# Antibody mutations against an Arm DNA-binding domain-containing protein

The target is an Arm DNA-binding domain-containing protein from Enterobacteriaceae, possibly just one domain of it.

Target sequence: MSRAMNKLSDTLLRKLHGKPAEKNTFYSDGGNLSVKYLTSGKLTWYFTYRAGTGRETRPERIKLGSYPDLSLKAAREKAAQCRTWLAD

Starting antibody Fv, numbered sequentially along each chain: VH: EVQLQQSGPELVQPGASVKISCKTSGYLFPFLEMHWVKQSHGKSLEWIGGIDVLNEKTSYKQSFKDKATLTVDKSSSTAYMELNSLTSEDSAVYYCATNGLEYWGQGTLVTVSA VL: DILLTQSPAILSVSPGERVSFSCRASQSVKVDLHWFQQRINGSPRLLIEYASSSLSGIPSRFSGSGSGTDFTLTINSVESEDIADYYCQQDKSSPLTFGSGTKLEIK

Folding the sequences together gives this model.
Amino acid sequence: MSRAMNKLSDTLLRKLHGKPAEKNTFYSDGGNLSVKYLTSGKLTWYFTYRAGTGRETRPERIKLGSYPDLSLKAAREKAAQCRTWLAD
Amino acid sequence: EVQLQQSGPELVQPGASVKISCKTSGYLFPFLEMHWVKQSHGKSLEWIGGIDVLNEKTSYKQSFKDKATLTVDKSSSTAYMELNSLTSEDSAVYYCATNGLEYWGQGTLVTVSA
Amino acid sequence: DILLTQSPAILSVSPGERVSFSCRASQSVKVDLHWFQQRINGSPRLLIEYASSSLSGIPSRFSGSGSGTDFTLTINSVESEDIADYYCQQDKSSPLTFGSGTKLEIK
């Protein structure tokens, strides 16, 4: 019933940060928050939401920032604000 | 995909001020960072500053701290840059751009007449 | 401030040729180096983020490489629509800075 949230950890992010990915990969945290792990070793935060109406909705992404400048905690806070705004 | 629409060209006299607008079409304006960039004719791009829309916290390149003022109006999804005490060195195209400079406005030409 | 030095100032090539744009930073920016295209009378367009990651919709002929202080943008086979100025930009340190640009001309 409940959607899984808070799947990422600071331990995982510290392990990945600075090490080149084999390919650009998204890791989901839940709550529409994910981190994109790049072949450059960079970690960038995205919030994914649906834009449009009816059957014409499509997923869109907005970049929130980069780890570690935007911490896991701060990224979660931004995602929560985004979800609240969209529910309005 | 965020679309940014800037206000039209300005022809102004030295000493005047100008306020450039940058209206967004996205739903998530409060969660954007808005950056402003100057491009003088035939020259490179120069970052002026940025504003975190939600908390309205600004940062400026030191050379622009007394020249530019960045503000936002959340209700209209519009960012603004005011340039004061204009001189001929301020004649340029000015751009707004979002987080990571990913989406750009079309630019606003400011011409300061002699 | 981190100075970005682009070379050469002008590249003039024939369609189909491979070209490379150089950007050198005055101190390490690690991978926080991005590439922009600006066509005449157009706005800058982000092509490559974080040295090597192409944005959605960017033609595969564009690629980026490098880290630290030396970075390269490459177009494998130049097309006429690639006529533009190309800029590198760093956001490792405030203030954000841009290189002086390289103009690509097609013969």
């Amino acid at each position: 019933m409940s959607r899984a949230m808070n799947k990422l950890s600071d331990t995982l992010l510290r392990k990945l940060h600075g090490k080149p990915a084999e390919k650009n990969t998204f890791y989901s945290d839940g709550g529409n928050l994910s981190v994109k792990y790049l072949t450059s070793g960079k970690l960038t935060w995205y919030f994914t939401y649906r834009a449009g109406t009816g059957r014409e909705t499509r997923p869109e992404r907005i970049k929130l920032g980069s780890y570690p400048d935007l911490s896991l905690k701060a990224a979660r806070e931004k995602a929560a604000q985004c979800r609240t705004w969209l529910a309005d | 995909e965020v679309q940014l629409q800037q206000s039209g060209p300005e022809l102004v006299q030295p000493g005047a001020s100008v306020k450039i607008s940058c209206k967004t079409s996205g739903y998530l304006f409060p969660f954007l960072e808005m950056h402003w960039v100057k491009q003088s004719h035939g020259k490179s791009l120069e970052w002026i500053g940025g504003i975190d829309v939600l908390n309205e916290k600004t940062s400026y390149k030191q050379s622009f701290k007394d020249k530019a003022t960045l503000t936002v109006d959340k209700s209209s999804s519009t960012a603004y840059m005011e340039l004061n005490s204009l001189t001929s060195e301020d004649s340029a195209v000015y751009y707004c751009a979002t987080n990571g400079l990913e989406y750009w406005g079309q630019g606003t030409l400011v011409t300061v007449s002699a | 401030d981190i100075l970005l030095t682009q070379s050469p100032a002008i590249l003039s090539v024939s369609p189909g040729e491979r070209v490379s744009f150089s950007c050198r930073a005055s101190q390490s920016v690690k991978v926080d180096l991005h590439w922009f295209q600006q066509r005449i009378n157009g706005s800058p367009r982000l092509l490559i983020e974080y040295a090597s990651s192409s944005l959605s919709g960017i033609p595969s002929r564009f690629s980026g490489s490098g880290s630290g202080t030396d970075f390269t943008l490459t177009i494998n086979s130049v097309e006429s629509e690639d006529i533009a100025d190309y800029y590198c930009q760093q956001d490792k340190s405030s203030p954000l800075t841009f290189g002086s640009g390289t103009k690509l001309e097609i013969k």

All structures here, and all gains, losses and ties, are computed rather than measured.

## Trial 1: Leucine in place of VL Glu49

Q: VL Glu49, a framework residue, forms a salt bridge with target Lys63. What happens with leucine there?

A: The predicted effect is strongly negative, and the starting design stays. The complex can no longer be modelled reliably. Leucine cannot pair with a positive charge, so the salt bridge is probably an important anchor.

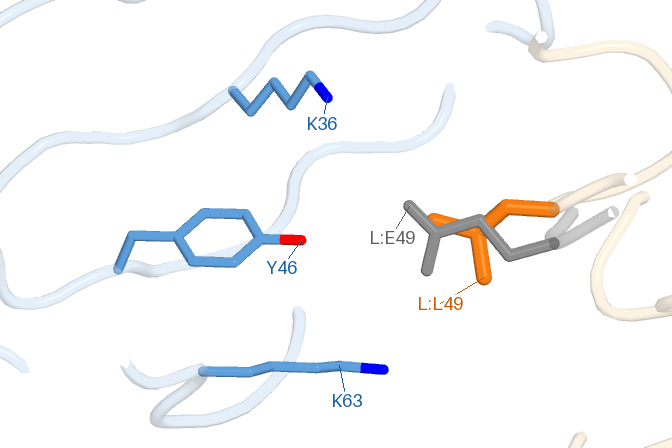
Leucine (orange) in place of VL Glu49 (gray), with target Lys36, Tyr46 and Lys63 (blue). In every panel, a dashed line is a polar contact in that particular model; the text goes by what most predictions agree on, which may be fewer bonds.

## Trial 2: Tryptophan in place of VL Val31

Q: In CDR-L1, VL Val31 rests against target Ser40 and Lys42. How does tryptophan fare in its place?

A: It is disfavored by the calculation and dropped. No dependable binding arrangement emerges, so there are no contacts to interpret, though the large ring may fit poorly beside the target loop.

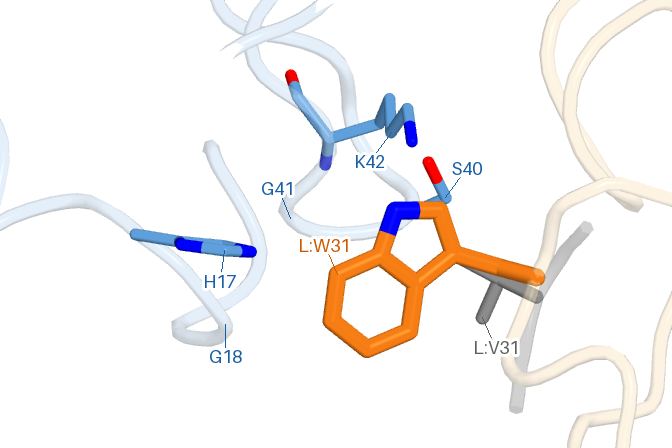
Tryptophan in place of VL Val31, with target Ser40, Gly41 and Lys42.

## Trial 3: Leucine in place of VH Phe31

Q: VH Phe31, in CDR-H1, lies against Gln81, Cys82 and Trp85 of a target helix. What does leucine do here?

A: The mutation is predicted to be advantageous and is carried forward. Leucine keeps only the Cys82 contact. Elsewhere, VL Ser53 gains a hydrogen bond to target Asn24, while VH Tyr27 loses a backbone hydrogen bond with target Trp85. A smaller hydrophobic side chain may let the antibody settle differently.

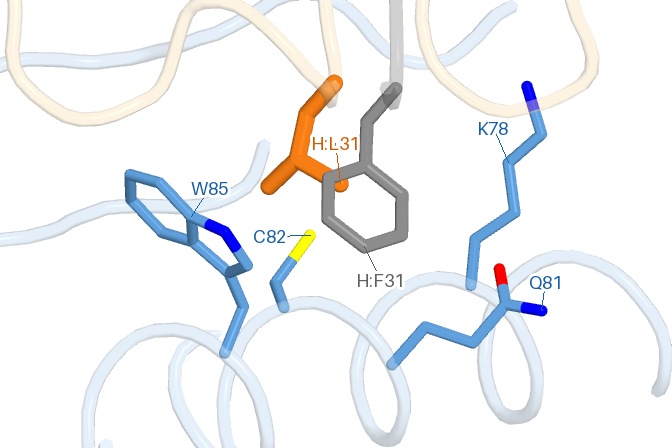
Leucine in place of VH Phe31, with target Gln81, Cys82 and Trp85.

## Trial 4: Isoleucine in place of VH Val53, asparagine in place of VL Ser52

Q: VH Val53 in CDR-H2 has no stable target contact, while VL Ser52 in CDR-L2 hydrogen-bonds to target Thr39. What follows when they become isoleucine and asparagine, respectively?

A: The predicted effect is positive, and both mutations join the best design so far. Isoleucine still makes no lasting contact, asparagine keeps the Thr39 bond, and VL Glu49 loses a salt bridge with target Lys36. These contacts do not explain the gain, and neither mutation can be credited alone.

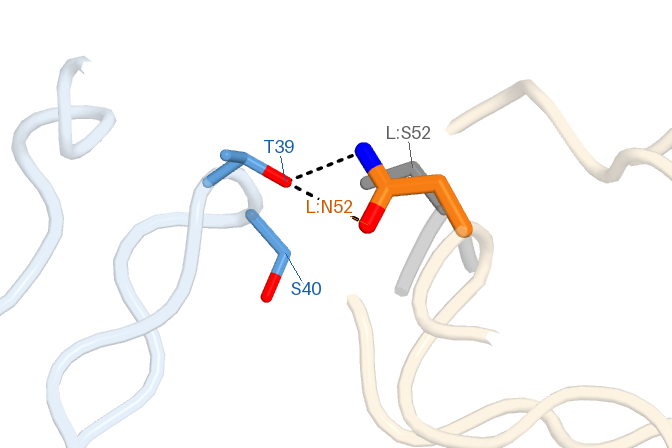
Asparagine in place of VL Ser52, with target Thr39 and Ser40.

## Trial 5: Glutamine in place of VL Ser53

Q: VL Ser53 now hydrogen-bonds to Asn24 in a target loop. How does the longer glutamine compare?

A: It is predicted to be very damaging and is discarded. Glutamine bonds to target Asn24 and Thr39 and touches Leu38, and VH Asp52 gains a salt bridge with target Lys78. However, VL Asn52 loses its bond to Thr39, and VL Tyr50 leaves target Thr44. The extra reach probably displaces neighbors that matter more.

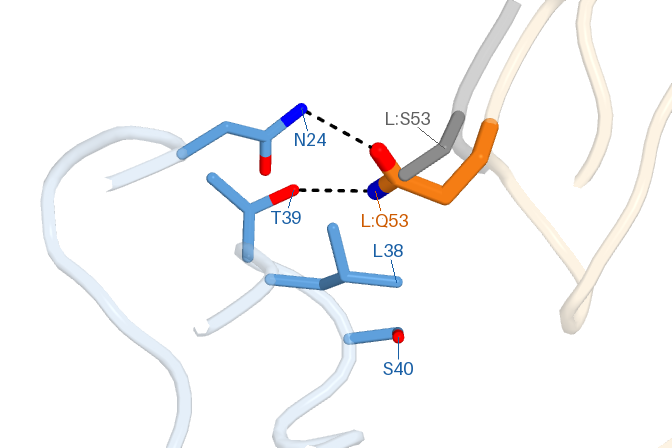
Glutamine in place of VL Ser53, with target Asn24, Leu38 and Thr39.

## Trial 6: Tryptophan in place of VL Asp32

Q: VL Asp32 in CDR-L1 makes a salt bridge with target Lys42. What is the effect of tryptophan here?

A: The calculation strongly disfavors it, so aspartate remains. The antibody's position on the target becomes uncertain. Losing the lysine's charge partner is a likely cause, and added bulk may contribute.

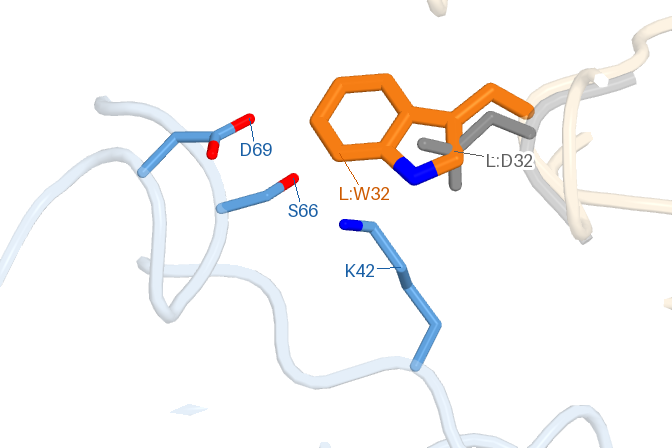
Tryptophan in place of VL Asp32, with target Lys42, Ser66 and Asp69.

## Trial 7: Isoleucine in place of VL Val31

Q: VL Val31 touches target Ser40 and Lys42. What happens with isoleucine, which is just one carbon larger?

A: The predicted effect is strongly negative, and valine stays. Isoleucine touches the same residues, VL Tyr50 and VL Asn52 gain contacts with Ser40, and VL Glu49 regains target Lys36. Meanwhile, VH Leu28 loses target Leu86 and VL Ser53 loses target Asn24. Together with the tryptophan result, this suggests that extra bulk here disturbs the wider fit.

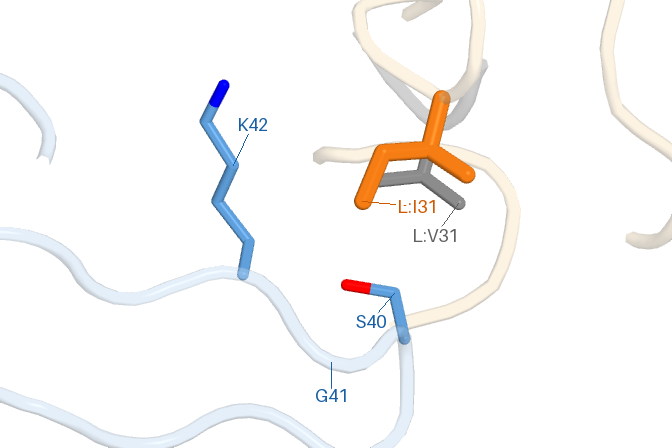
Isoleucine in place of VL Val31, with target Ser40, Gly41 and Lys42.

## Trial 8: Leucine in place of VH Pro30

Q: VH Pro30 in CDR-H1 sits against target Trp85. How does leucine perform there?

A: Leucine is predicted to be damaging and is not kept. It still touches Trp85, but VH Leu28 loses contact with target Leu86. Proline's rigid ring may hold the loop in a shape that suits the helix.

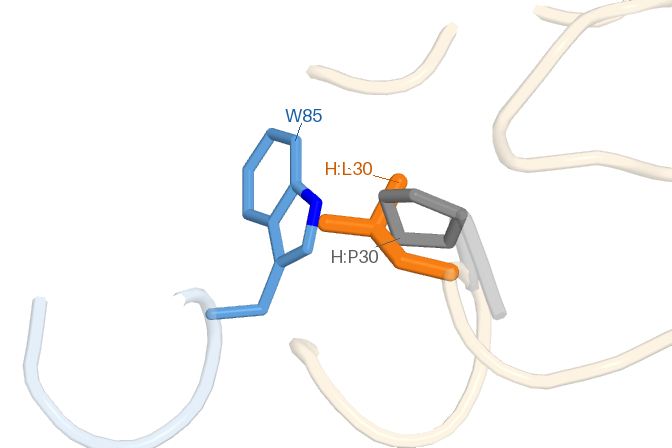
Leucine in place of VH Pro30, with target Trp85.

## Trial 9: Glutamate in place of VH Leu54, serine in place of VL Asn52

Q: VH Leu54 in CDR-H2 leans on target Gln81, and VL Asn52 hydrogen-bonds to target Thr39. What comes of glutamate at the first position and a return to serine at the second?

A: The pair is heavily disfavored by the calculation and set aside. Glutamate hydrogen-bonds to Gln81, serine keeps the Thr39 bond, VL Glu49 pairs with target Lys36, and VL Ser53 touches target Leu38. Placing a charge against the helix may be costly, but the trial cannot separate that from the loss of asparagine.

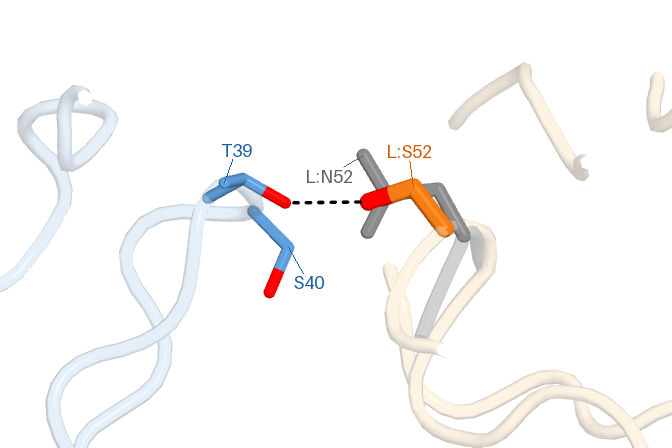
Serine in place of VL Asn52, with target Thr39 and Ser40.

## Trial 10: Asparagine in place of VH Gly26

Q: VH Gly26 in CDR-H1 only grazes target Tyr49 and Glu60. What does asparagine bring?

A: Its predicted effect is negative, so glycine is retained. Asparagine hydrogen-bonds to Tyr49, while the contact with target Gln81 passes from VH Leu54 to VH Leu31. Glycine's backbone freedom may be worth more than the new bond.

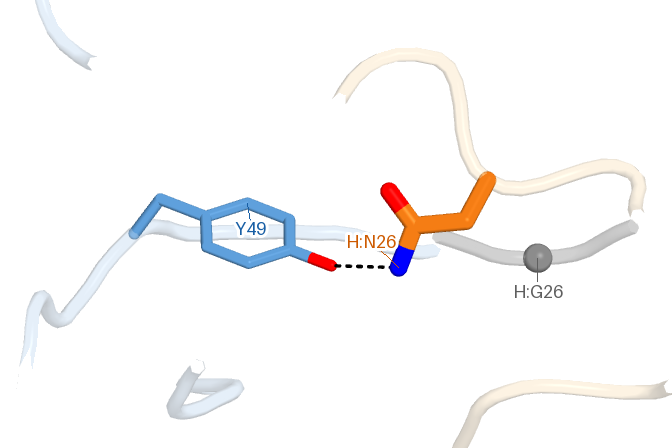
Asparagine in place of VH Gly26, with target Tyr49.

## Trial 11: Phenylalanine in place of VL Asn52

Q: VL Asn52 hydrogen-bonds to Thr39 in a target loop. How does phenylalanine fare?

A: It is predicted to be severely damaging and is rejected. The ring lies against target Ser40, without the Thr39 bond. As in trial 5, VL Tyr50 leaves target Thr44 while VH Asp52 pairs with target Lys78. This polar loop appears to prefer a compact hydrogen-bonding partner.

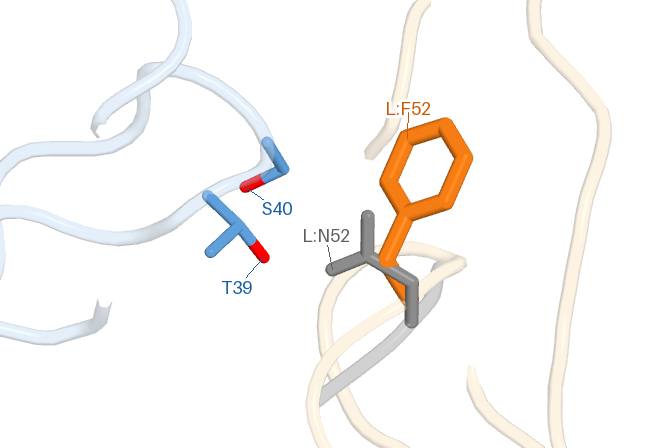
Phenylalanine in place of VL Asn52, with target Thr39 and Ser40.

## Trial 12: Tryptophan in place of VL Tyr50

Q: VL Tyr50 in CDR-L2 covers target Leu38, Lys42 and Thr44 and hydrogen-bonds to Ser66. What changes with tryptophan?

A: The mutation is predicted to be tolerated, with no clear gain, so tyrosine stays. Tryptophan covers the same strand residues but lacks the Ser66 bond. VH Asn99 and VH Glu102 gain contacts with target Lys63, and VH Leu28 loses target Leu86. A broad aromatic face seems to matter more than the hydroxyl.

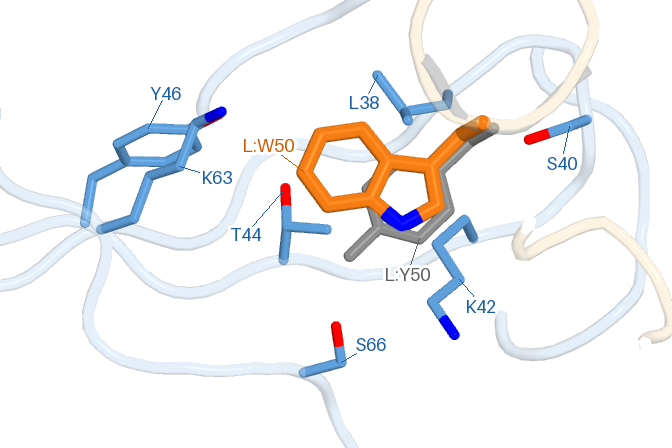
Tryptophan in place of VL Tyr50, with target Leu38, Lys42, Thr44 and Ser66.

## Trial 13: Tyrosine in place of VH Leu32

Q: VH Leu32 in CDR-H1 now makes only slight contact with target Ile62. What happens with tyrosine?

A: Tyrosine is favored by the calculation and enters the best design so far. It nestles against target Tyr49 and Ile62 and hydrogen-bonds to Tyr49. Backbone hydrogen bonds also link VH Gly26 with target Arg58 and VH Leu28 with Tyr49, and VH Leu54 reaches target Trp85. The ring probably fills spare room beside the strands and steadies the loop.

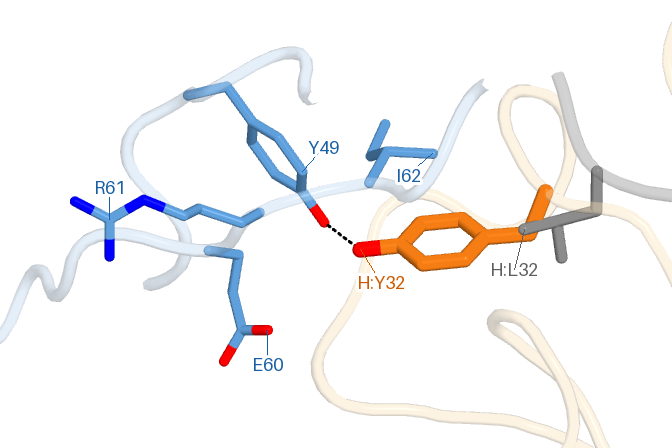
Tyrosine in place of VH Leu32, with target Tyr49 and Ile62.

## Trial 14: Phenylalanine in place of VH Tyr103

Q: VH Tyr103 in CDR-H3 hydrogen-bonds to target Glu60. What is the result of phenylalanine, the same ring without a hydroxyl?

A: The predicted effect is negative, and tyrosine is kept. Phenylalanine has no consistent target contact, which suggests that the hydroxyl's bond to the carboxylate is this residue's main contribution.

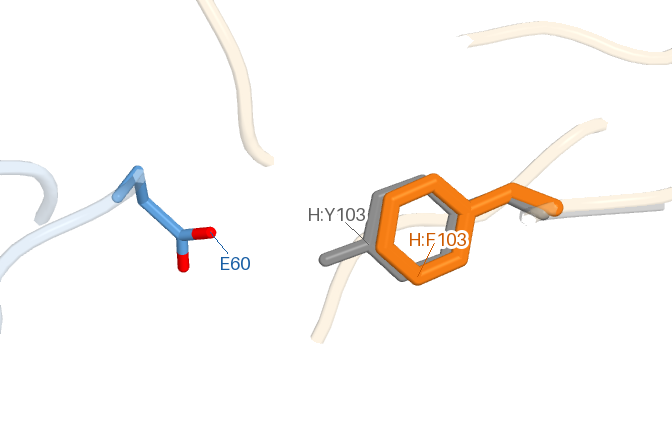
Phenylalanine in place of VH Tyr103, with target Glu60.

## Trial 15: Leucine in place of VL Ser54

Q: VL Ser54 in CDR-L2 has no lasting contact with the target. How does leucine compare?

A: The calculation finds it about neutral, and it is not adopted. Leucine also stays clear of the target, which probably explains the tie.

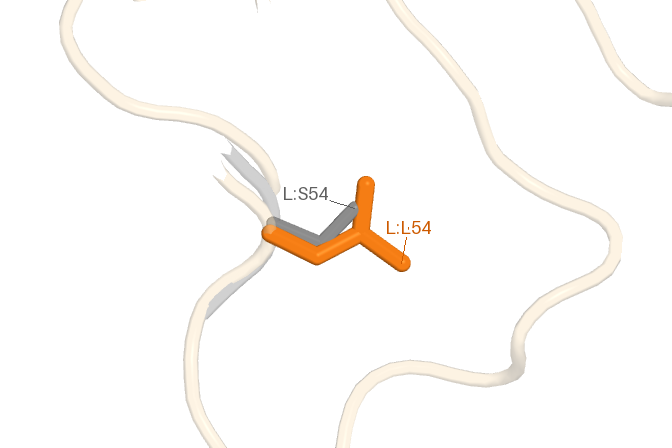
Leucine in place of VL Ser54, with no target residue close enough to draw.

## Trial 16: Proline in place of VH Gly26, threonine in place of VH Tyr32

Q: VH Gly26 has a backbone hydrogen bond with target Arg58, while VH Tyr32 bonds to target Tyr49 and rests against it and Ile62. What do proline and threonine, respectively, do here?

A: Together they are predicted to be damaging, and neither is kept. Proline merely brushes Tyr49, and threonine just reaches target Lys63. VH Leu28 gains the Trp85 contact that VH Leu54 loses, and VH Tyr103 no longer bonds to target Glu60. A stiffer backbone, the missing ring or both could be responsible.

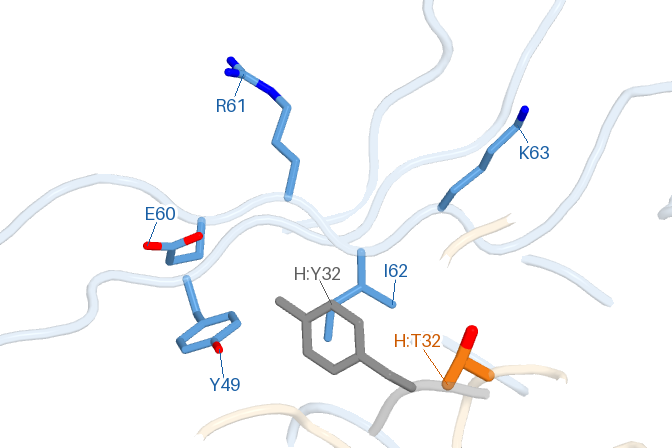
Threonine in place of VH Tyr32, with target Tyr49, Ile62 and Lys63.

## Trial 17: Phenylalanine in place of VH Tyr27, serine in place of VL Tyr50

Q: VH Tyr27 lightly touches target Tyr49, while VL Tyr50 covers target Leu38, Lys42 and Thr44 and bonds to Ser66. What if they become phenylalanine and serine, respectively?

A: The predicted effect is strongly negative, so both tyrosines remain. Phenylalanine's contact is just as light, and serine only skims target Leu38, Ser40 and Lys42. VL Asn52 gains contacts with target Thr39 and Ser40, but VH Asn99 loses its bond to the backbone of target Arg61. Removing the VL ring is the likelier cause, although it is not tested alone.

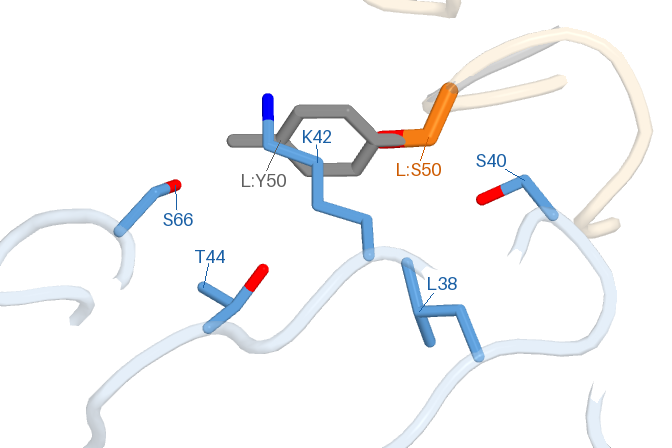
Serine in place of VL Tyr50, with target Leu38, Ser40, Lys42, Thr44 and Ser66.

## Trial 18: Glutamate in place of VH Asp52

Q: VH Asp52 in CDR-H2 has no stable target contact in the best design so far. What does the longer glutamate do?

A: It is predicted to be tolerated without benefit, and aspartate stays. Glutamate preserves the charge and likewise finds no steady partner, so the target probably sees little difference.

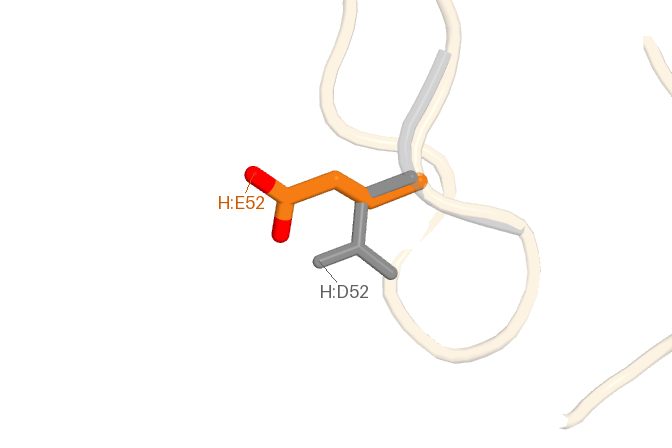
Glutamate in place of VH Asp52, with no target residue close enough to draw.

## The resulting design

The overall best comes from trial 13. It carries VH Leu31, VH Tyr32, VH Ile53 and VL Asn52. The calculation strongly favors it over the starting design and models its interface with confidence.

Final sequence: VH: EVQLQQSGPELVQPGASVKISCKTSGYLFPLYEMHWVKQSHGKSLEWIGGIDILNEKTSYKQSFKDKATLTVDKSSSTAYMELNSLTSEDSAVYYCATNGLEYWGQGTLVTVSA VL: DILLTQSPAILSVSPGERVSFSCRASQSVKVDLHWFQQRINGSPRLLIEYANSSLSGIPSRFSGSGSGTDFTLTINSVESEDIADYYCQQDKSSPLTFGSGTKLEIK

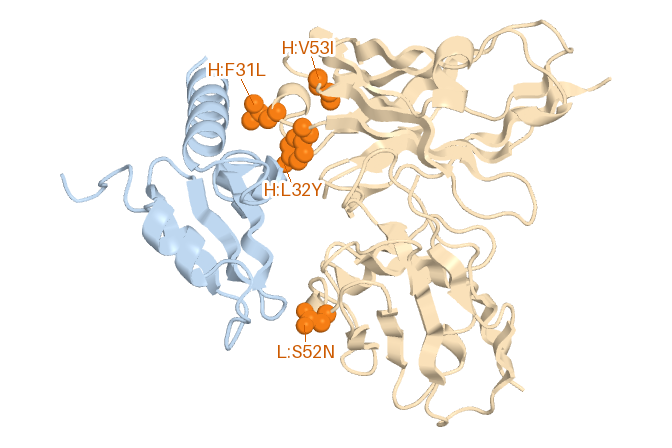
The whole final complex, with the target in pale blue, the antibody in pale orange and side chains that differ from the start as orange spheres.

## What this target wants from a binder

On the VL side, the predictions favor acidic partners for the target's lysines: VL Asp32 for Lys42 and VL Glu49 for Lys63. They favor a large aromatic at VL 50 over target Leu38, Lys42 and Thr44, and a small valine at VL 31. Compact polar residues suit the target loops, with VL Asn52 bonding to Thr39 and VL Ser53 to Asn24.

On the VH side, they favor a hydrophobic surface of Leu28, Pro30, Leu31 and Leu54 against the target helix bearing Cys82, Trp85 and Leu86. Along the strands, VH Tyr32 fits against target Tyr49 and Ile62, VH Tyr103 offers a hydroxyl to Glu60, and VH Asn99 bonds to the backbone of Arg61 and Lys63. Glycine is preferred at VH 26.

The predictions argue against hydrophobic replacements for the two VL acids, extra bulk at VL 31, large side chains at VL 52 or 53, and loss of VH Pro30 or the VH Tyr103 hydroxyl. A new hydrogen bond is not enough to favor a mutation, especially when neighboring residues lose their own contacts.